Side-chain swaps in a minibinder against a dehydratase

The target is 3-hydroxyacyl-[acyl-carrier-protein] dehydratase from Micromonosporaceae.

Target sequence: MDESGLTARAEVIADPNDPVFTGHYPGFPVLPGAFVLEFADQAVRRWLGDEQARLVAVERARFLQPVYPGDHLQLDLVLTPSEDGLRSTTSVSTSAGPVAEIRLRHATGVLA

Starting minibinder sequence: PPAPSDEGFDLEFWEALGQQFVREMVDRPFRSREEAVEMALQAMGSPGVPMPPAPRRLAEQYGEALYDYQRRRR

A model of the two together, with the target as the first chain:
Amino acid sequence: MDESGLTARAEVIADPNDPVFTGHYPGFPVLPGAFVLEFADQAVRRWLGDEQARLVAVERARFLQPVYPGDHLQLDLVLTPSEDGLRSTTSVSTSAGPVAEIRLRHATGVLA
Amino acid sequence: PPAPSDEGFDLEFWEALGQQFVREMVDRPFRSREEAVEMALQAMGSPGVPMPPAPRRLAEQYGEALYDYQRRRR
């Protein structure tokens, strides 16, 4: 019986009109790593169907390549139930390759 | 292409980003002050893009403050 985890895929477009691209580094539009982390958090919450799920911990965050305005981000999620709720690993990529790898823990109403 | 500079530095934006960093990482243990500072630089910056001096100084301050807060809770 394969119970190694659930998988899901989401897509996020880095909105070229987002004010972060002028506010972060004026004249050099790139996304902060924390915004990629927020995309992973939101994708997990949306997949669960529980926007109220709480991010409890960032267990790992690796930021590998910059994100530019208009980039299409593919988020590949692996979700594993845990004693405290849910652990997730989000692999973020674009057509140019890996962008980030993020491991999160959420507190959820996961039925035991 | 020109590197980012302090021109146009927006303190309110960077303070908000630093506060977001602290909220996200408050419960992640760091093994050293240097590790916390490195995570702040990574989360508040972008990989492969040098951070200009003013935002870099602020990111370092947020990383140090987070580490000191965690240590004092012990």
């Amino acid at each position: 019986m394969d119970e190694s985890g659930l998988t899901a895929r989401a897509e996020v477009i880095a909105d070229p009109n987002d004010p972060v691209f002028t506010g972060h580094y004026p004249g050099f539009p790139v996304l902060p790593g924390a915004f990629v982390l927020e995309f992973a958090d939101q994708a997990v919450r949306r997949w669960l169907g529980d926007e109220q799920a709480r991010l409890v911990a960032v267990e790992r965050a690796r930021f590998l390549q910059p994100v530019y305005p208009g980039d299409h981000l593919q988020l590949d999620l692996v979700l594993t139930p845990s004693e405290d709720g849910l652990r997730s690993t989000t692999s973020v990529s674009t057509s140019a390759g890996p962008v980030a790898e993020i491991r999160l823990r959420h507190a959820t109403g996961v039925l035991a | 292409p020109p590197a980012p500079s302090d021109e146009g530095f927006d303190l309110e934006f960077w303070e908000a980003l630093g506060q977001q960093f602290v909220r996200e990482m408050v419960d992640r243990p760091f093994r050293s002050r240097e590790e916390a500072v490195e995570m702040a630089l990574q989360a508040m910056g972008s990989p492969g893009v040098p951070m200009p001096p003013a935002p870099r100084r602020l990111a370092e301050q947020y990383g140090e403050a987070l580490y000191d807060y965690q240590r004092r809770r012990r």

All structures and binding outcomes here are computed, and none comes from a measurement.

In round 1, applying Ser46Asp to the binder sends predicted binding sharply down. The original loop serine rests against target Val30 and hydrogen-bonds to the backbone of target Leu31. With aspartate, the binder cannot be placed reliably, so its new contacts are unknown. A charged group is probably hard to accommodate so close to a nonpolar side chain and the target backbone. The starting design is retained.

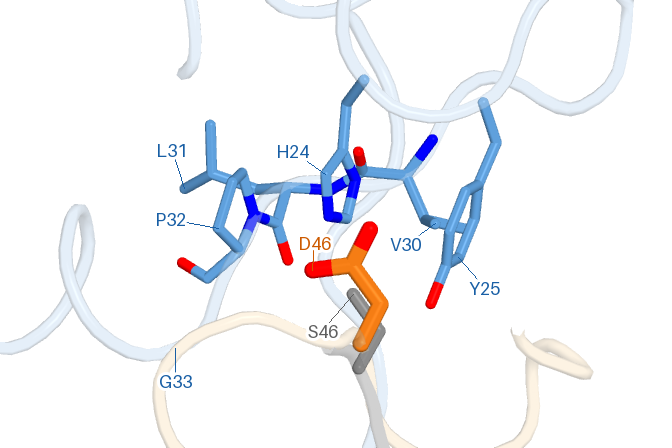
Ser46Asp overlaid on the earlier design's pose, with the old side chain gray, the new one orange, and target His24, Tyr25, Val30, Leu31, Pro32 and Gly33 blue. These views use one predicted model apiece and draw its polar contacts as dashes; a bond that most other predictions lack is treated as absent in the text.

Round 2 sets Ala43Val against the starting design, and its predicted binding is superior. Both residues, in the binder's second helix, form backbone hydrogen bonds with target Gly33 and Ala34, but valine also reaches the side of target Ala34, Leu37 and Phe63. Its extra methyl groups appear to fill a hydrophobic hollow that alanine leaves open. Elsewhere, binder Arg28 gains a hydrogen bond to the backbone of target Glu59, and binder Met51 meets target Tyr25. The swap is carried forward.

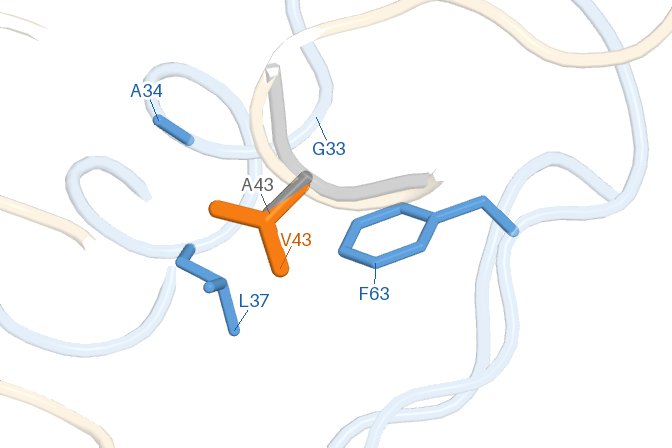
Ala43Val with target Gly33, Ala34, Leu37 and Phe63.

In round 3, the modelled effect of Gln42Met is a large reduction in target engagement relative to the best design so far. Glutamine and methionine at this second-helix position both lie against target Phe63, so the more hydrophobic residue finds no new partner. Binder Pro4 loses contact with target Tyr25 and Phe28, although the link to the swap is unclear. Gln42 stays.

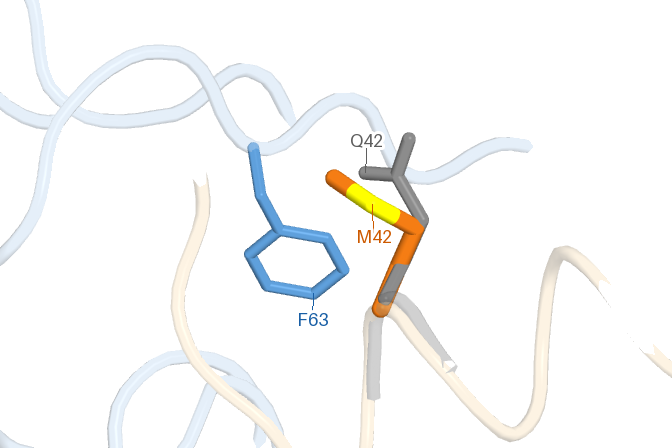
Gln42Met with target Phe63.

In round 4, Gln42Phe greatly weakens predicted binding. The ring keeps the contact with target Phe63, and binder Met39 and Val49 pick up target Ala61 and Pro66, respectively. However, binder Trp14 and Ser46 lose their hydrogen bonds to the target backbone, and binder Phe13 leaves target Gly23. Taken with the methionine result, this suggests that nonpolar replacements here disturb how the binder sits. The swap is dropped.

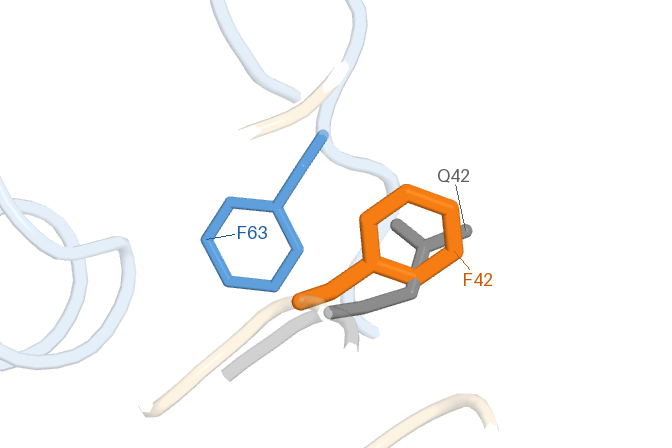
Gln42Phe with target Phe63.

In round 5, Pro47Trp is predicted to make a much worse binder. The loop proline nestles against target Phe63, Leu64, Gln65 and Pro66, whereas the tryptophan variant has no dependable bound arrangement. Proline likely supplies both a compact surface and a constrained turn, neither of which a bulky indole can replace. Pro47 is kept.

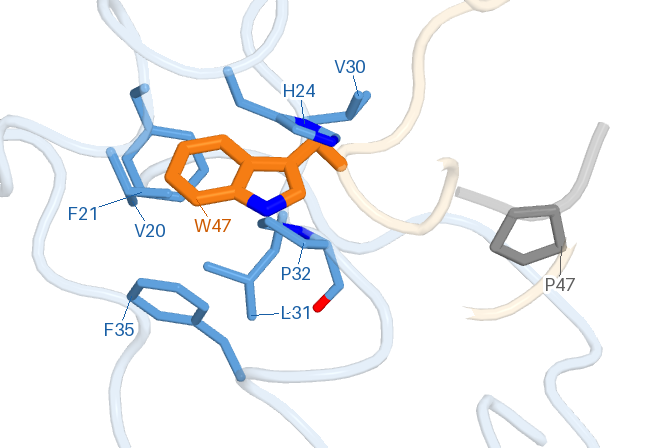
Pro47Trp overlaid on the earlier design's pose, with target Val20, Phe21, His24, Val30, Leu31, Pro32 and Phe35.

When Val43Thr is applied in round 6, computed binding falls steeply. Threonine preserves the backbone hydrogen bonds and still touches target Ala34 and Phe63, but no longer target Leu37. Binder Gln20 also loses a hydrogen bond to the backbone of target Ala34, and binder Met51 leaves target Tyr25. Because threonine is nearly valine's shape, with a hydroxyl replacing one methyl, the result points to a preference for nonpolar atoms in this hollow. Val43 remains.

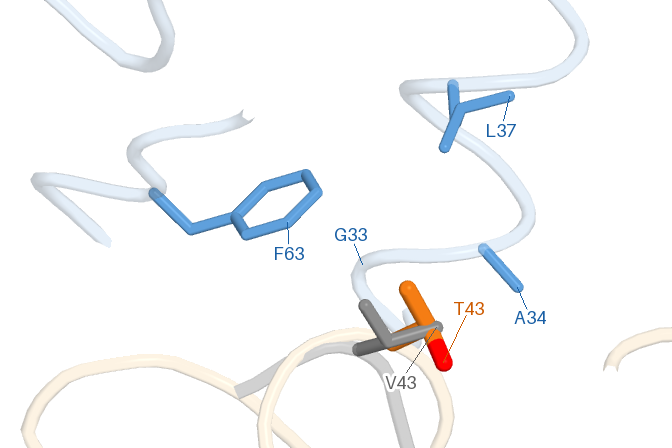
Val43Thr with target Gly33, Ala34, Leu37 and Phe63.

Round 7 compares Gly8Val with the best design so far and finds its predicted binding far inferior. The glycine, in the loop before the first helix, only grazes target Pro26, and valine makes no consistent target contact. Binder Arg28 loses its bond to target Glu59, while binder Met39 gains target Ala61. These changes hardly explain the size of the loss, which may reflect a need for glycine's backbone freedom. The swap is discarded.

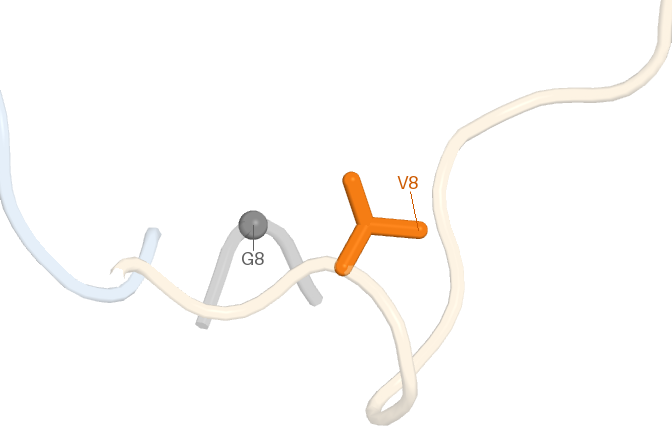
Gly8Val with the old binder overlaid on the new pose and no target residue near enough to draw.

In round 8, Pro4Trp + Met44Leu leaves modelled target engagement greatly reduced. Binder Pro4, in the N-terminal loop, contacts target Tyr25 and Phe28, while tryptophan reaches only Tyr25. In the second helix, leucine keeps the hydrogen bond that the Met44 backbone makes to target His24, and binder Val49 gains target Val30. The lost Phe28 contact may matter, but the cost cannot be assigned to either swap. Neither is kept.

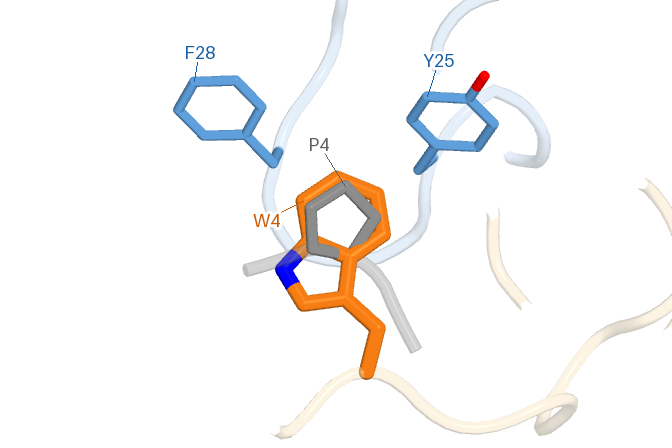
Pro4Trp with target Tyr25 and Phe28.

In round 9, Trp14Asn severely weakens predicted binding. From the first helix, tryptophan covers target His24 and Tyr25 and hydrogen-bonds to the His24 backbone. The asparagine variant yields no trustworthy placement on the target. Asparagine can also donate a hydrogen bond, so the broad aromatic surface is probably what it fails to replace. Trp14 stays.

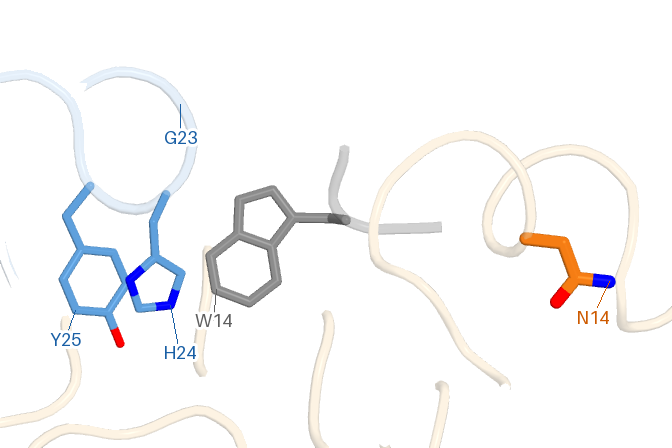
Trp14Asn overlaid on the earlier design's pose, with target Gly23, His24 and Tyr25.

In round 10, Gln20Glu makes for a far worse binder in the prediction. This first-helix glutamine hydrogen-bonds to the backbone of target Ala34. Glutamate is about the same size, but it lacks the amide donor and places a negative charge near target Glu38. Repulsion and the missing bond plausibly account for the loss, and the swap is rejected.

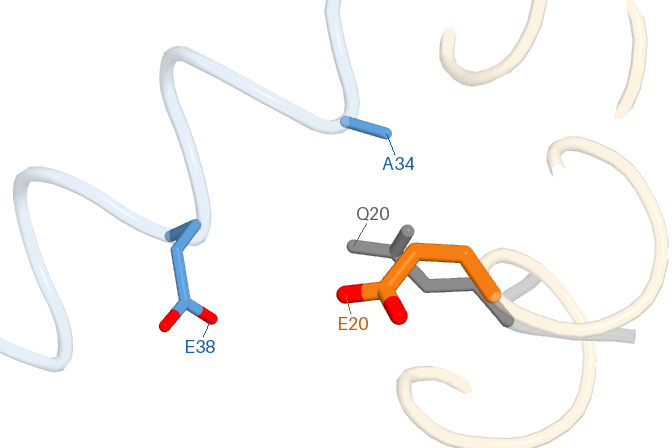
Gln20Glu with target Ala34 and Glu38.

With Glu24Tyr + Val49Ile applied in round 11, predicted binding goes up. Binder Glu24, in the first helix, holds its charge close to target Glu38. Tyrosine removes that charge, spreads across target Leu37, Glu38, Leu55 and Val58, and hydrogen-bonds to the Glu38 backbone. At loop position 49, valine touches target Tyr25 and Phe28, and isoleucine only Phe28. Binder Trp14 and Gln20 lose their hydrogen bonds but stay in contact with the target, while binder Met51 leaves Tyr25. The tyrosine contacts offer a plausible explanation, though neither swap is tested alone. Both are carried forward.

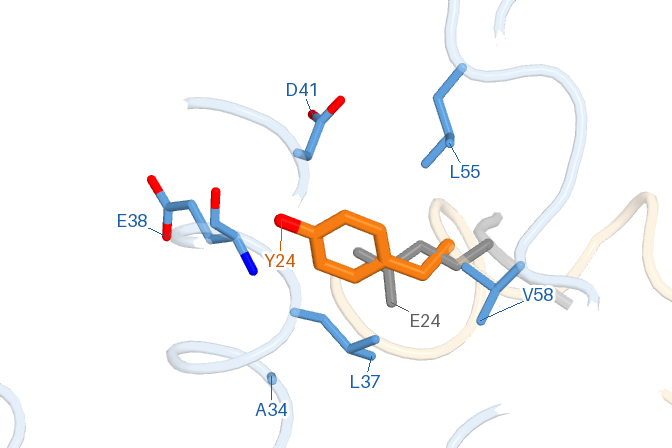
Glu24Tyr with target Ala34, Leu37, Glu38, Asp41, Leu55 and Val58.

Round 12 sets Glu7Leu + Met44Tyr against this new best design, and computed binding is far inferior. Loop position 7 only brushes target Pro26 with either residue, and position 44 retains its backbone bond to target His24. Nearby, however, binder Val43 loses target Leu37 and Phe63, and binder Pro47 loses target Pro66. The larger ring may displace its neighbours, but a contribution from Leu7 cannot be excluded. Both swaps are dropped.

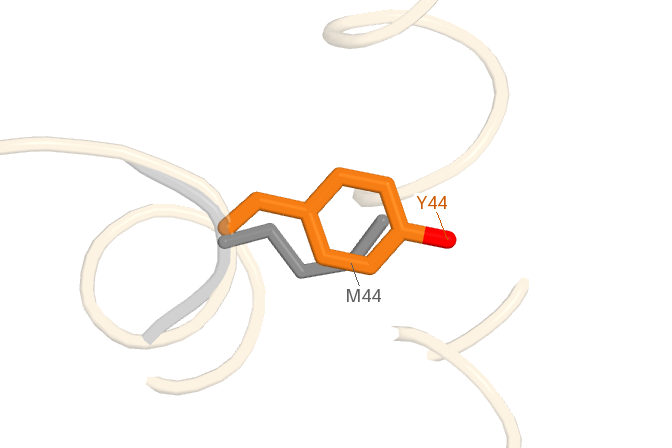
Met44Tyr, with no target residue near enough to draw.

In round 13, the expected effect of Phe13Thr + Pro52Ile is much poorer target engagement. Phenylalanine in the first helix spans target Val20, Gly23 and His24, whereas threonine reaches only Gly23. Loop residue Pro52 leans on target Tyr25, and isoleucine finds no lasting partner. New contacts from binder Phe9 and Asp10, to target Pro26 and Gly23 respectively, apparently do not offset the surface lost at the two sites. Neither swap is retained.

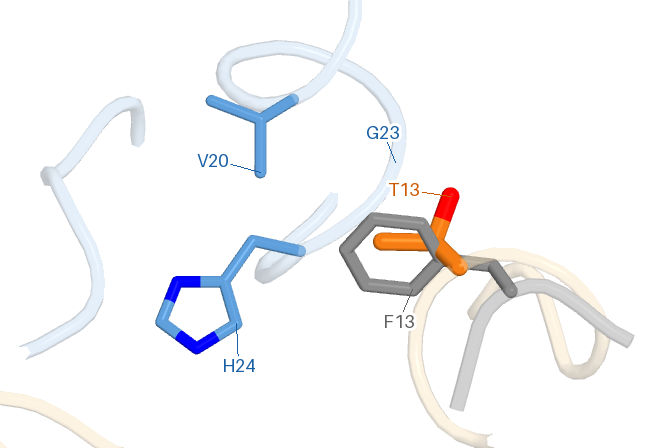
Phe13Thr with target Val20, Gly23 and His24.

In round 14, Gln20Leu leaves predicted binding essentially unchanged. In the best design so far, the glutamine simply rests against target Ala34, and leucine does the same. An amide therefore seems dispensable in this background, which fits the idea that charge contributes to the glutamate penalty in round 10. With no gain, Gln20 stays.

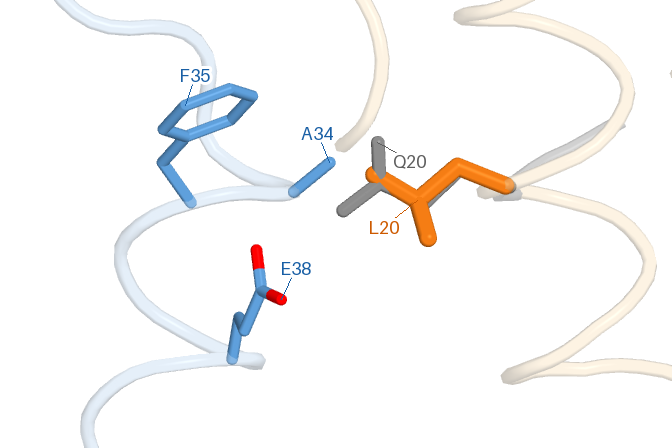
Gln20Leu with target Ala34, Phe35 and Glu38.

In round 15, Ser46Met + Ile49Thr is predicted to give a worse binder. Methionine keeps target Val30 and adds target Phe63 and Pro66, but gives up serine's hydrogen bond to the target Leu31 backbone. Threonine keeps target Phe28, adds target Tyr25, Val30 and Pro66, and hydrogen-bonds to Tyr25. Binder Pro50 and Met51 also join Tyr25, while binder Pro4 loses both its aromatic partners and binder Phe13 leaves target Gly23. The loop seems to gain contact at the expense of more valuable interactions, although the two swaps cannot be separated. The pair is discarded.

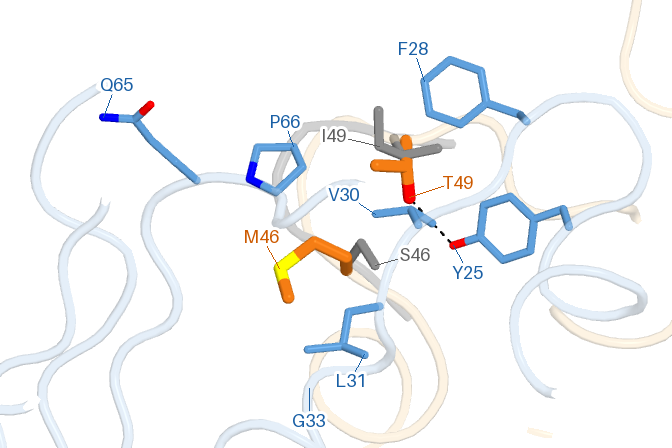
Ser46Met + Ile49Thr with target Tyr25, Phe28, Val30, Leu31, Gly33, Gln65 and Pro66.

When Tyr24Arg + Arg28Tyr is applied in round 16, modelled binding stays about flat. Arginine at position 24 trades tyrosine's hydrophobic contacts and hydrogen bond for salt bridges with target Glu38 and Asp41. At loop position 28, arginine's hydrogen bonds to the backbone of target Val58 and Glu59 give way to a tyrosine that lies along target Val58, Glu59 and Arg60 and bonds to the target Ala61 backbone. Gains and losses may cancel, or each swap may be nearly neutral. The pair is not adopted.

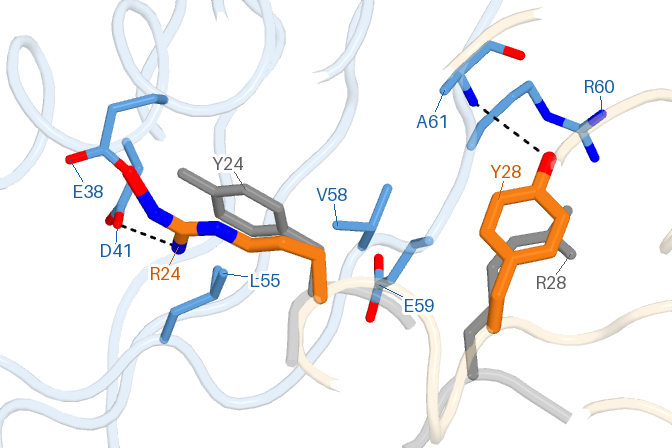
Tyr24Arg + Arg28Tyr with target Glu38, Asp41, Leu55, Val58, Glu59, Arg60 and Ala61.

The best design overall is that of round 11, carrying Glu24Tyr + Ala43Val + Val49Ile. It is predicted to bind far better than the starting design, and its interface is modelled with confidence.

Final sequence: PPAPSDEGFDLEFWEALGQQFVRYMVDRPFRSREEAVEMALQVMGSPGIPMPPAPRRLAEQYGEALYDYQRRRR

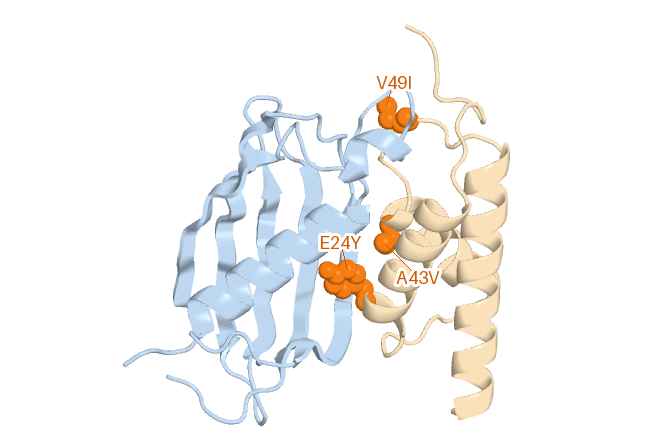
The whole final complex, with the target pale blue, the binder pale orange, and binder Tyr24, Val43 and Ile49 as orange spheres.

The predictions favor a binder whose second helix and following loop fit closely against the target. The backbone of binder residues 43 to 45 hydrogen-bonds to target His24, Gly33 and Ala34. Position 43 does best with nonpolar, branched valine beside target Leu37 and Phe63, position 46 with a small serine that bonds to target Leu31, and position 47 with proline. Glutamine is preferred at 42. Around target His24, Tyr25 and Phe28, the predictions favor a large aromatic at binder position 14 and, on evidence from paired swaps only, Phe13, Pro4, Pro52 and Met44. Binder Ile49 is compatible with this patch, but its own benefit is unproven.

Near acidic target Glu38, the predictions favor neutral glutamine or leucine at binder position 20 and tyrosine at 24, with Arg28 bonding to the nearby target strand. Binder Arg24 paired with Tyr28 is a comparable alternative. The changes to avoid are negative charge at binder positions 20, 46 and probably 24, a hydroxyl at 43, large hydrophobic replacements at 42 or 47, a small polar residue at 14, and valine in place of Gly8. Added contacts alone do not ensure better predicted binding, particularly when existing ones are lost in exchange.